Side-chain preferences of a minibinder against a pyruvate/ketoisovalerate oxidoreductase domain

A tyrosine at the end of an accessible β-strand marks this site, offering a partner both its backbone and its aromatic ring. Helices with aliphatic and charged side chains lie alongside. The target is a pyruvate/ketoisovalerate oxidoreductase catalytic domain-containing protein from the TACK group, and the design is a 67-residue minibinder. All structures and binding effects described here are computed, not measured.

Target sequence: MVMRIEVMISGFGGQGVVVAGAVLTQAAVLRNYYATSTYTYGPEARLGSTRSEVVISEEEVDYPKVLNPDYWIVMNQHSLNTLSPRYQFGKTIVIADESNIKYFEPIEKKAKIIYKIPATDEAERLGDRLVTNMLMLGIFSEISGIISPDNLKEAIRETVRPQFIEINMRAVDRGVEIAKALKG

Starting binder sequence: SNLTLELTLSVRPDQRLPIFSHIFNPNDPDDDSQPVEVFRDDKPGDRSAIRRAVDIMLAIVAAFAAQ

A model of the two together, with the target as the first chain:
């Protein structure tokens, strides 16, 4: 049996959905997995629903889209609403930014677990709400164990412009800290 | 229009980072469009290639969104 993990990352375009998908994908390859990220920009994107579908596997990825996510990192209300009807879910662990999401009814009966984190508020306390996506990836790494926080930081060094590397790494560390508290 | 952009980035141990672009109408049963490779890094092992790949993806999204 070949491991295949499906991670959906969603938000509006200004929340770094493309970058989050690429960073996660690079982190997976640093751990000797094959990985793809498919970013979708359709008619719903204008209203704030875009997504990256990350597939991580022990073998070459033949189908580079999420069929039913193992993990859903959701950063805004609109994408939660538009994407909740598209998948069966059931097994899915949801990591949601409750700074930007008030109503969870669309997914409450379909998710295995919902972690509600005020991730944008936490990123603001670090000094930049634009690193919310990396804070969320830090939470994902600690909860899932699929990639390490160190893999994630190295992927950030390779992907993000030099002047933003340090604050994005601090965001990962804060996400890991929050996730450890959730597990405790 | 009802067009959708999909951009697929593959990251591999050999670091050849192809990006495939697919613009299609999901509501048109006669749509026969196919993904097209729009980027590939030529330098295996160049760790900065992912940053360039992301920059290209963002530029394609911006151009598509402006239509």
């Amino acid at each position: 049996m070949v491991m295949r993990i499906e991670v959906m990352i969603s938000g509006f375009g200004g929340q770094g959905v493309v970058v989050a998908g690429a960073v996660l994908t690079q982190a997976a390859v640093l751990r000797n997995y094959y990985a793809t990220s498919t970013y979708t920009y359709g008619p719903e994107a204008r209203l704030g629903s875009t997504r990256s579908e990350v597939v991580i596997s022990e073998e070459e990825v033949d189908y580079p889209k999420v069929l039913n996510p193992d993990y859903w990192i959701v950063m805004n209300q609109h994408s939660l609403n538009t994407l909740s009807p598209r998948y069966q879910f059931g097994k899915t662990i949801v990591i949601a930014d409750e700074s930007n999401i008030k109503y969870f009814e669309p997914i409450e009966k379909k998710a295995k677990i919902i972690y509600k984190i005020p991730a944008t508020d936490e990123a603001e306390r670090l000094g930049d709400r634009l690193v919310t996506n990396m804070l969320m990836l830090g939470i994902f790494s600690e909860i899932s164990g699929i990639i390490s926080p160190d893999n994630l930081k190295e992927a950030i060094r390779e992907t993000v412009r030099p002047q933003f590397i340090e604050i994005n790494m601090r965001a990962v560390d804060r996400g890991v800290e929050i996730a450890k508290a959730l597990k405790g | 229009s009802n067009l959708t952009l999909e951009l697929t980035l593959s990251v591999r141990p050999d670091q050849r980072l192809p990006i495939f672009s697919h613009i299609f109408n999901p509501n048109d049963p006669d749509d026969d469009s196919q993904p097209v490779e729009v980027f590939r890094d030529d330098k295996p092992g160049d760790r900065s290639a992912i940053r360039r790949a992301v920059d290209i993806m963002l530029a394609i999204v911006a151009a598509f969104a402006a239509q």

The binder's first strand pairs with the target's, with binder L5, L7, L9 and V11 making backbone hydrogen bonds to target Y41, Y39, S37 and A35, respectively. The binder's helix runs from target E158 and T159 past V18 to Y41, the tyrosine that marks the site. Each trial mutates the current lead, the best binder so far.

The first trial combines L58→V and F64→D in the helix, where leucine rests on target V18 and phenylalanine on target Y41. The result is a large predicted loss, and the starting design remains the current lead. Binder V58 only grazes target V18, while D64 stays against target Y41 and gains a salt bridge and a backbone hydrogen bond to target R46. These polar contacts may be poor compensation for an aromatic ring, and both new residues are weak helix formers, but their effects are not separated.

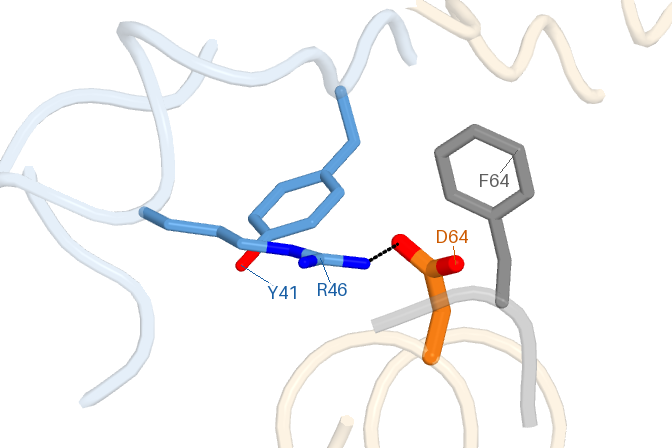
Binder F64→D is shown beside target Y41 and R46, with the old side chain gray, the new one orange and target residues blue. Here and below, any dashes link polar atoms that lie close in one sampled model; the text counts only contacts that most of the models share.

The second trial makes I50→L, at a helix position touching target E158 and T159, and F64→Y, against target Y41. A predicted loss follows. Binder L50 shifts to target Q26, Y64 keeps the ring contact, and binder R51, V54 and Q67 pick up contacts. Leucine may fit less well than isoleucine, or the added hydroxyl may be costly to shield from water.

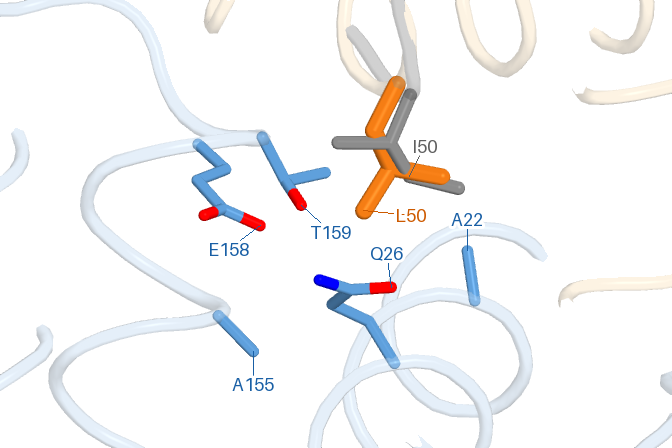
Binder I50→L is shown among target A22, Q26, E158 and T159.

Next come L7→V, in the strand paired with target Y39, and M57→A, in the helix over target V18. Together they give a predicted loss. The strand pairing survives, but binder A57 scarcely reaches target V18, so reduced hydrophobic packing is a plausible cause.

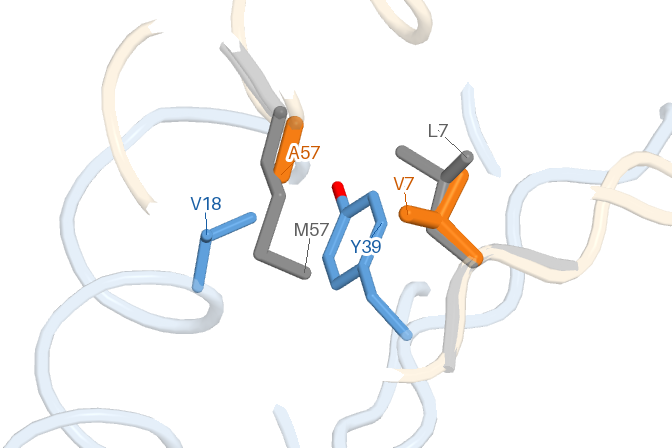
Binder L7→V and M57→A appear with target V18 and Y39.

In the fourth trial, R12→A replaces a strand residue salt-bridged to target E60, and R51→Q a helix residue lying on target T159. Predicted binding is essentially unchanged, and neither mutation is kept. Binder A12 meets target Y34, and Q51 still lies on target T159. The salt bridge appears dispensable here, perhaps because water competes for both charges.

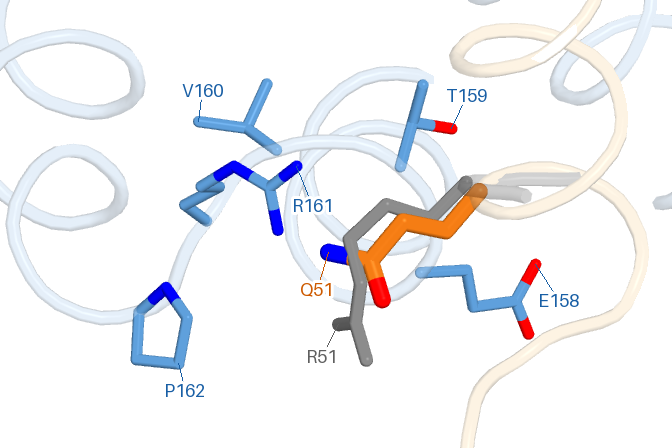
Binder R51→Q is shown against the target segment from E158 to P162.

The fifth trial pairs V11→M, where valine contacts target T25, Q26 and V29, with D41→N, in the binder's third strand and without a stable target contact. This brings a predicted gain, and the variant becomes the current lead. Binder M11 keeps the same partners and the backbone bond, while N41 stays off the interface. Elsewhere, binder P13 reaches target Y33, binder Q15 hydrogen-bonds to target Q26, and binder R51 to the backbone of target R157. Flexible methionine may settle better against the target helix, although the asparagine could contribute through the binder's fold.

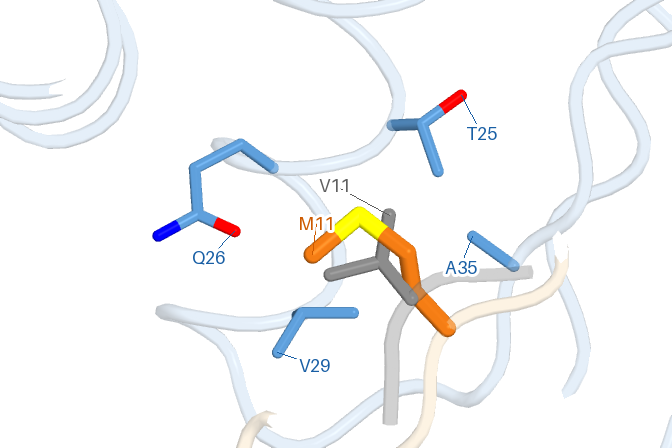
Binder V11→M appears with target T25, Q26, V29 and A35.

The sixth trial changes adjacent strand residues: T8→S, where threonine hydrogen-bonds to target T38 and touches target P64, and L9→Y, where leucine sits on target A22. The predicted loss is large. Serine retains only packing with target T38. Tyrosine lies against target T25 and S37 and adds hydrogen bonds to S37 and the A22 backbone, yet binder P13 leaves target Y33 and Y34, and binder R47 loses its salt bridge to target E154. The bulky ring may displace the binder while serine loosens the strand's hold.

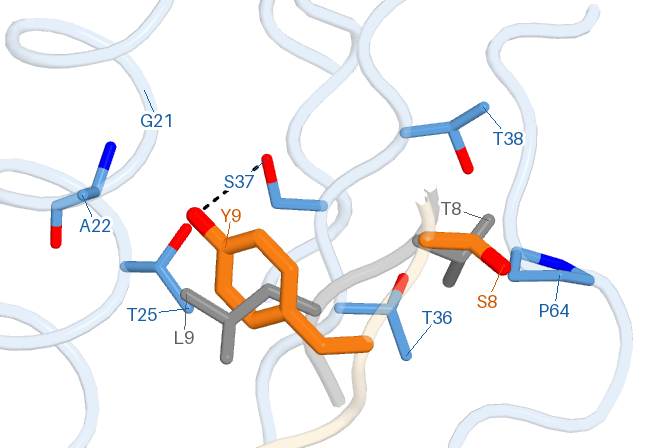
Binder T8→S and L9→Y are shown with target A22, T25, S37, T38 and P64.

In the helix, the seventh trial introduces D55→L, at a salt bridge to target R161, and M57→Q, over target V18. It registers a predicted loss. Binder L55 finds no lasting partner, while Q57 still touches target V18. The missing charge pair may matter, and glutamine, like alanine before it, probably offers the target valine less hydrophobic surface than methionine does.

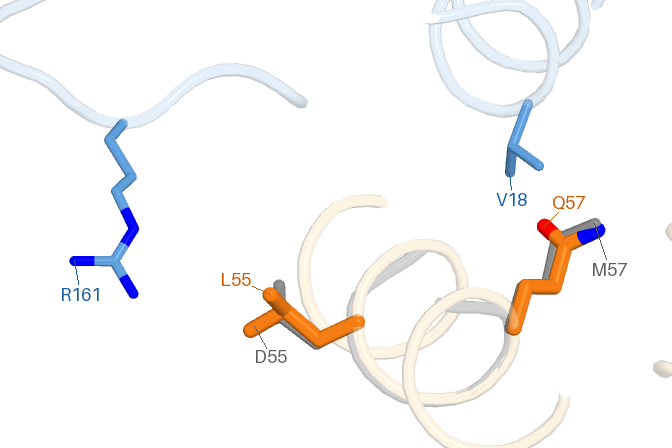
Binder D55→L and M57→Q appear with target R161 and V18.

The eighth trial combines L5→P, where the backbone pairs with target Y41, and R12→Y, where arginine contacts target Y34 and E60. A large predicted loss results. Binder P5 presses against target Y41 and G42 and retains backbone bonding, while Y12 keeps arginine's partners and hydrogen-bonds to target E60. However, binder T4 leaves target G42, and binder E6 approaches the like-charged target E53. Proline has a constrained backbone and no amide hydrogen, so it may distort the strand, though tyrosine could share the cost.

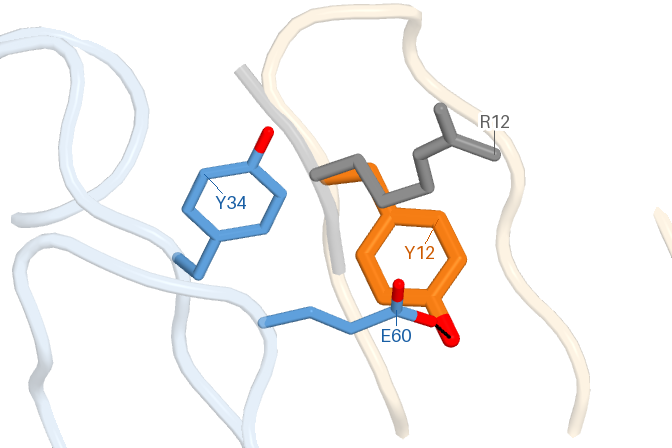
Binder R12→Y is shown with target Y34 and E60.

R12→Y returns in the ninth trial alongside R47→N, which replaces a loop arginine salt-bridged to target E154 and E158. The pair produces a predicted loss. Binder Y12 lies against target Y34 and E60, N47 hardly contacts target E158, and binder P13 and Q15 both lose contacts. Either weaker charge pairing or a disturbance around the tyrosine could be responsible.

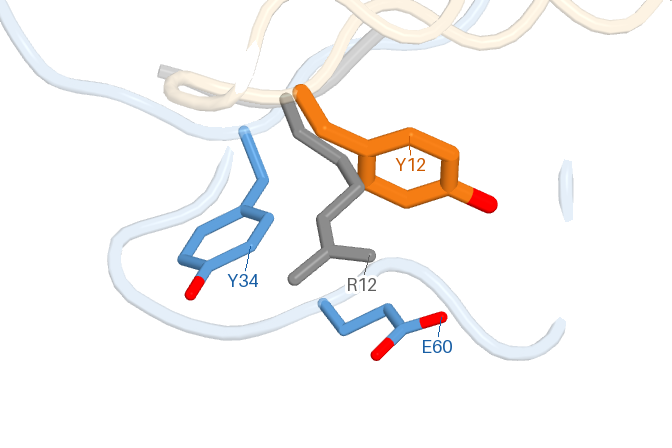
Target Y34 and E60 are drawn beside binder R12→Y.

The tenth trial makes Q15→M, at a residue of the binder's second strand that hydrogen-bonds to target Q26, and R47→E, opposite target E154 and E158. The outcome is a predicted loss. Methionine trades the hydrogen bond for contact with target L30, and binder E47 puts a negative charge near both target glutamates. Repulsion is a likely contributor, although it is not tested alone.

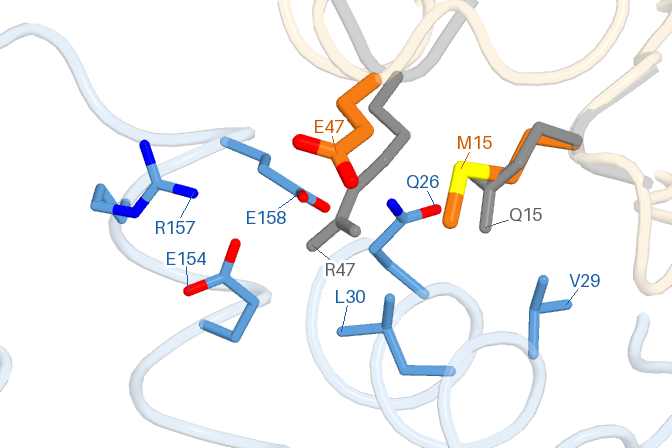
Binder Q15→M and R47→E appear with target Q26, L30, E154 and E158.

The eleventh trial applies M11→L, against target T25, Q26 and V29, and R12→V, against target Y34 and E60. Relative to the current lead, this is a predicted loss. Leucine keeps methionine's partners, valine retains only target Y34, and binder I50 parts from target Q26. Since the salt bridge to target E60 is lost without evident cost in the fourth trial, the contacts give no clear explanation.

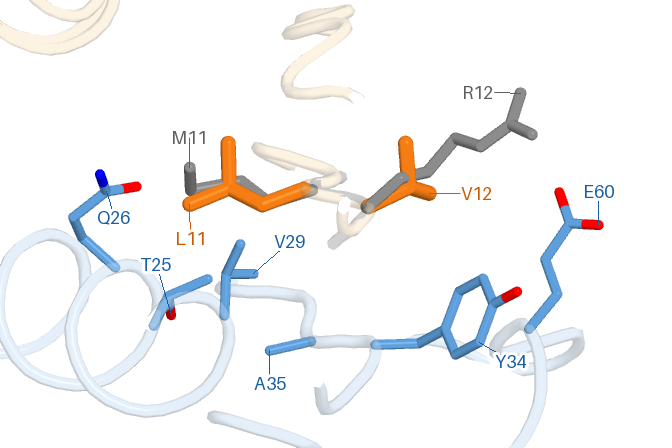
Binder M11→L and R12→V are shown with target T25, Q26, V29, Y34 and E60.

In the twelfth trial, P18→K and I19→L alter second-strand residues that have no persistent contact with the target. The variant shows a predicted gain and takes over as the current lead. Neither new residue engages the target, so contacts do not explain the result. Replacing proline may make the binder's own sheet more regular, but the leucine could also contribute.

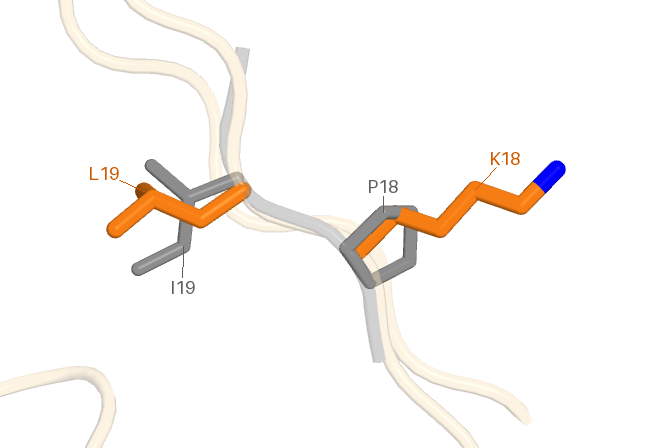
Binder P18→K and I19→L are shown, with no target residue near enough to draw.

The thirteenth trial joins M11→V, a reversion facing target T25, Q26 and V29, with R12→F, beside target Y34 and E60. Predicted binding holds about level, and the current lead stays. Valine gives up target Q26, while phenylalanine touches both of arginine's partners without a salt bridge. Methionine may be unnecessary in this background, or the ring may offset its removal.

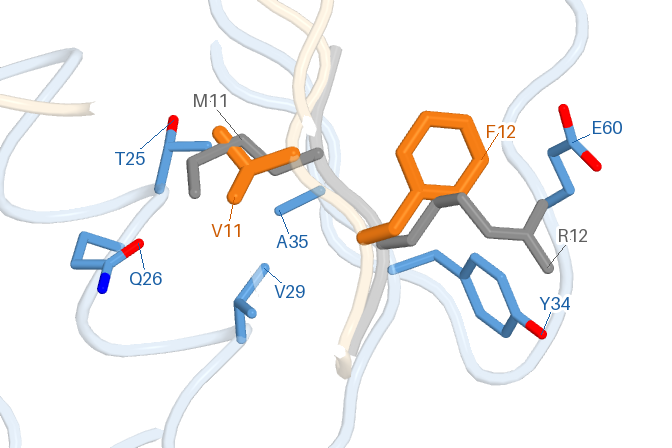
Binder M11→V and R12→F appear with target T25, Q26, V29, Y34 and E60.

The fourteenth trial makes L3→Y, in a loop that brushes target Y41, G42 and P43, and L58→Q, where leucine now covers target Q15, V18 and V19. There is no appreciable predicted change, and the pair is not retained. Binder Y3 remains peripheral, Q58 only skims target V19, and M11 loses target V29. Packing at binder position 58 thus seems dispensable, which points tentatively to F64→D as the costlier mutation of the first trial.

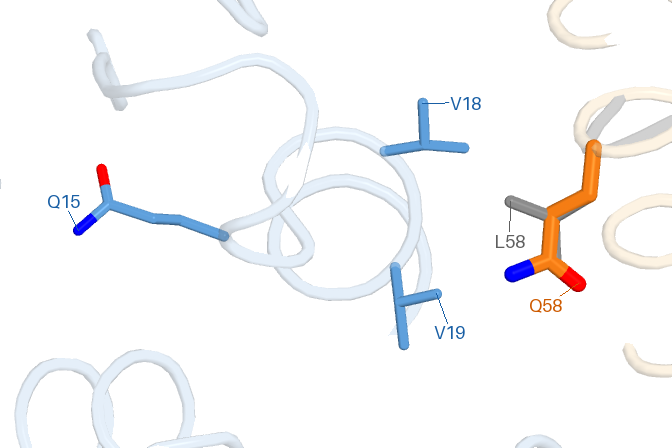
Binder L58→Q is shown with target Q15, V18 and V19.

The fifteenth trial combines L3→N, at the same lightly touching loop position, with R47→N, at the salt bridges to target E154 and E158. Neither a gain nor a loss is predicted, so the current lead stands. Binder N3 stays marginal, while N47 lies against target E158 and hydrogen-bonds to it. That bond, absent in the ninth trial, may let a neutral residue substitute for arginine; alternatively, the earlier loss may stem from R12→Y.

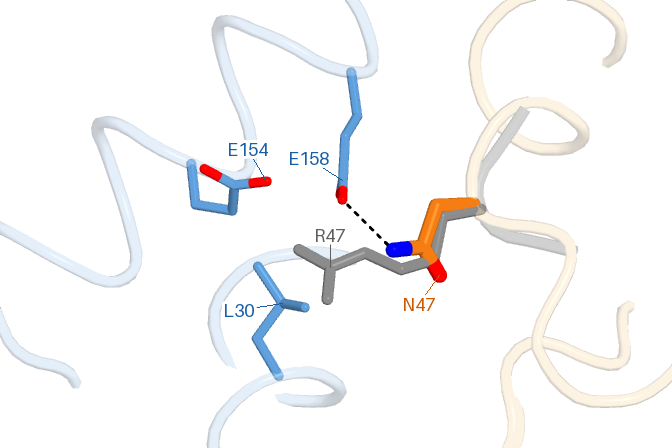
Binder R47→N appears with target L30, E154 and E158.

The best design overall is that of the twelfth trial, carrying V11→M, P18→K, I19→L and D41→N. It shows a large predicted gain over the start, and its interface is modelled with confidence.

Final binder sequence: SNLTLELTLSMRPDQRLKLFSHIFNPNDPDDDSQPVEVFRNDKPGDRSAIRRAVDIMLAIVAAFAAQ

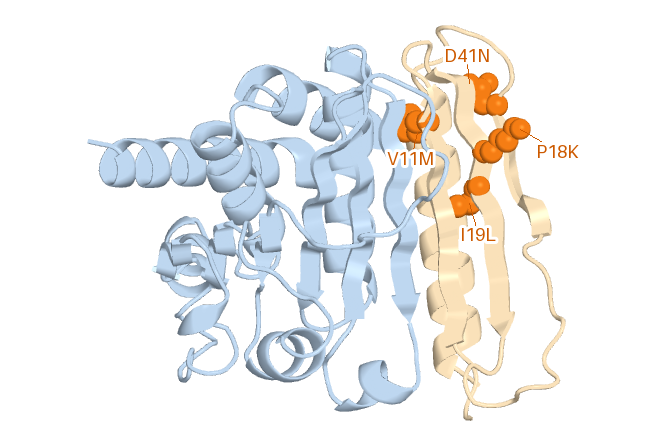
The final complex is shown with the target pale blue, the binder pale orange and the side chains that differ from the start as orange spheres.

The predictions favor a binder whose positions 5, 7, 9 and 11 form a regular strand paired with the target between A35 and Y41. Because mutations come in pairs, individual preferences remain inferences. Along that binder strand, they point to threonine at 8, a moderately sized aliphatic residue such as leucine at 9, and methionine or valine at 11. In the binder helix, they favor isoleucine at 50, a long hydrophobic side chain at 57 over target V18, and phenylalanine at 64 against target Y41. Binder position 47 suits arginine or a neutral hydrogen-bond donor facing target E154 and E158. Binder positions 3, 51 and 58 appear tolerant, position 12 accepts alanine or phenylalanine in some combinations, and lysine and leucine together are favored at 18 and 19, away from the interface. The predictions argue against proline in the pairing strand, a bulky ring at binder position 9, a small or polar residue at 57, and negative charge at 47 or 64.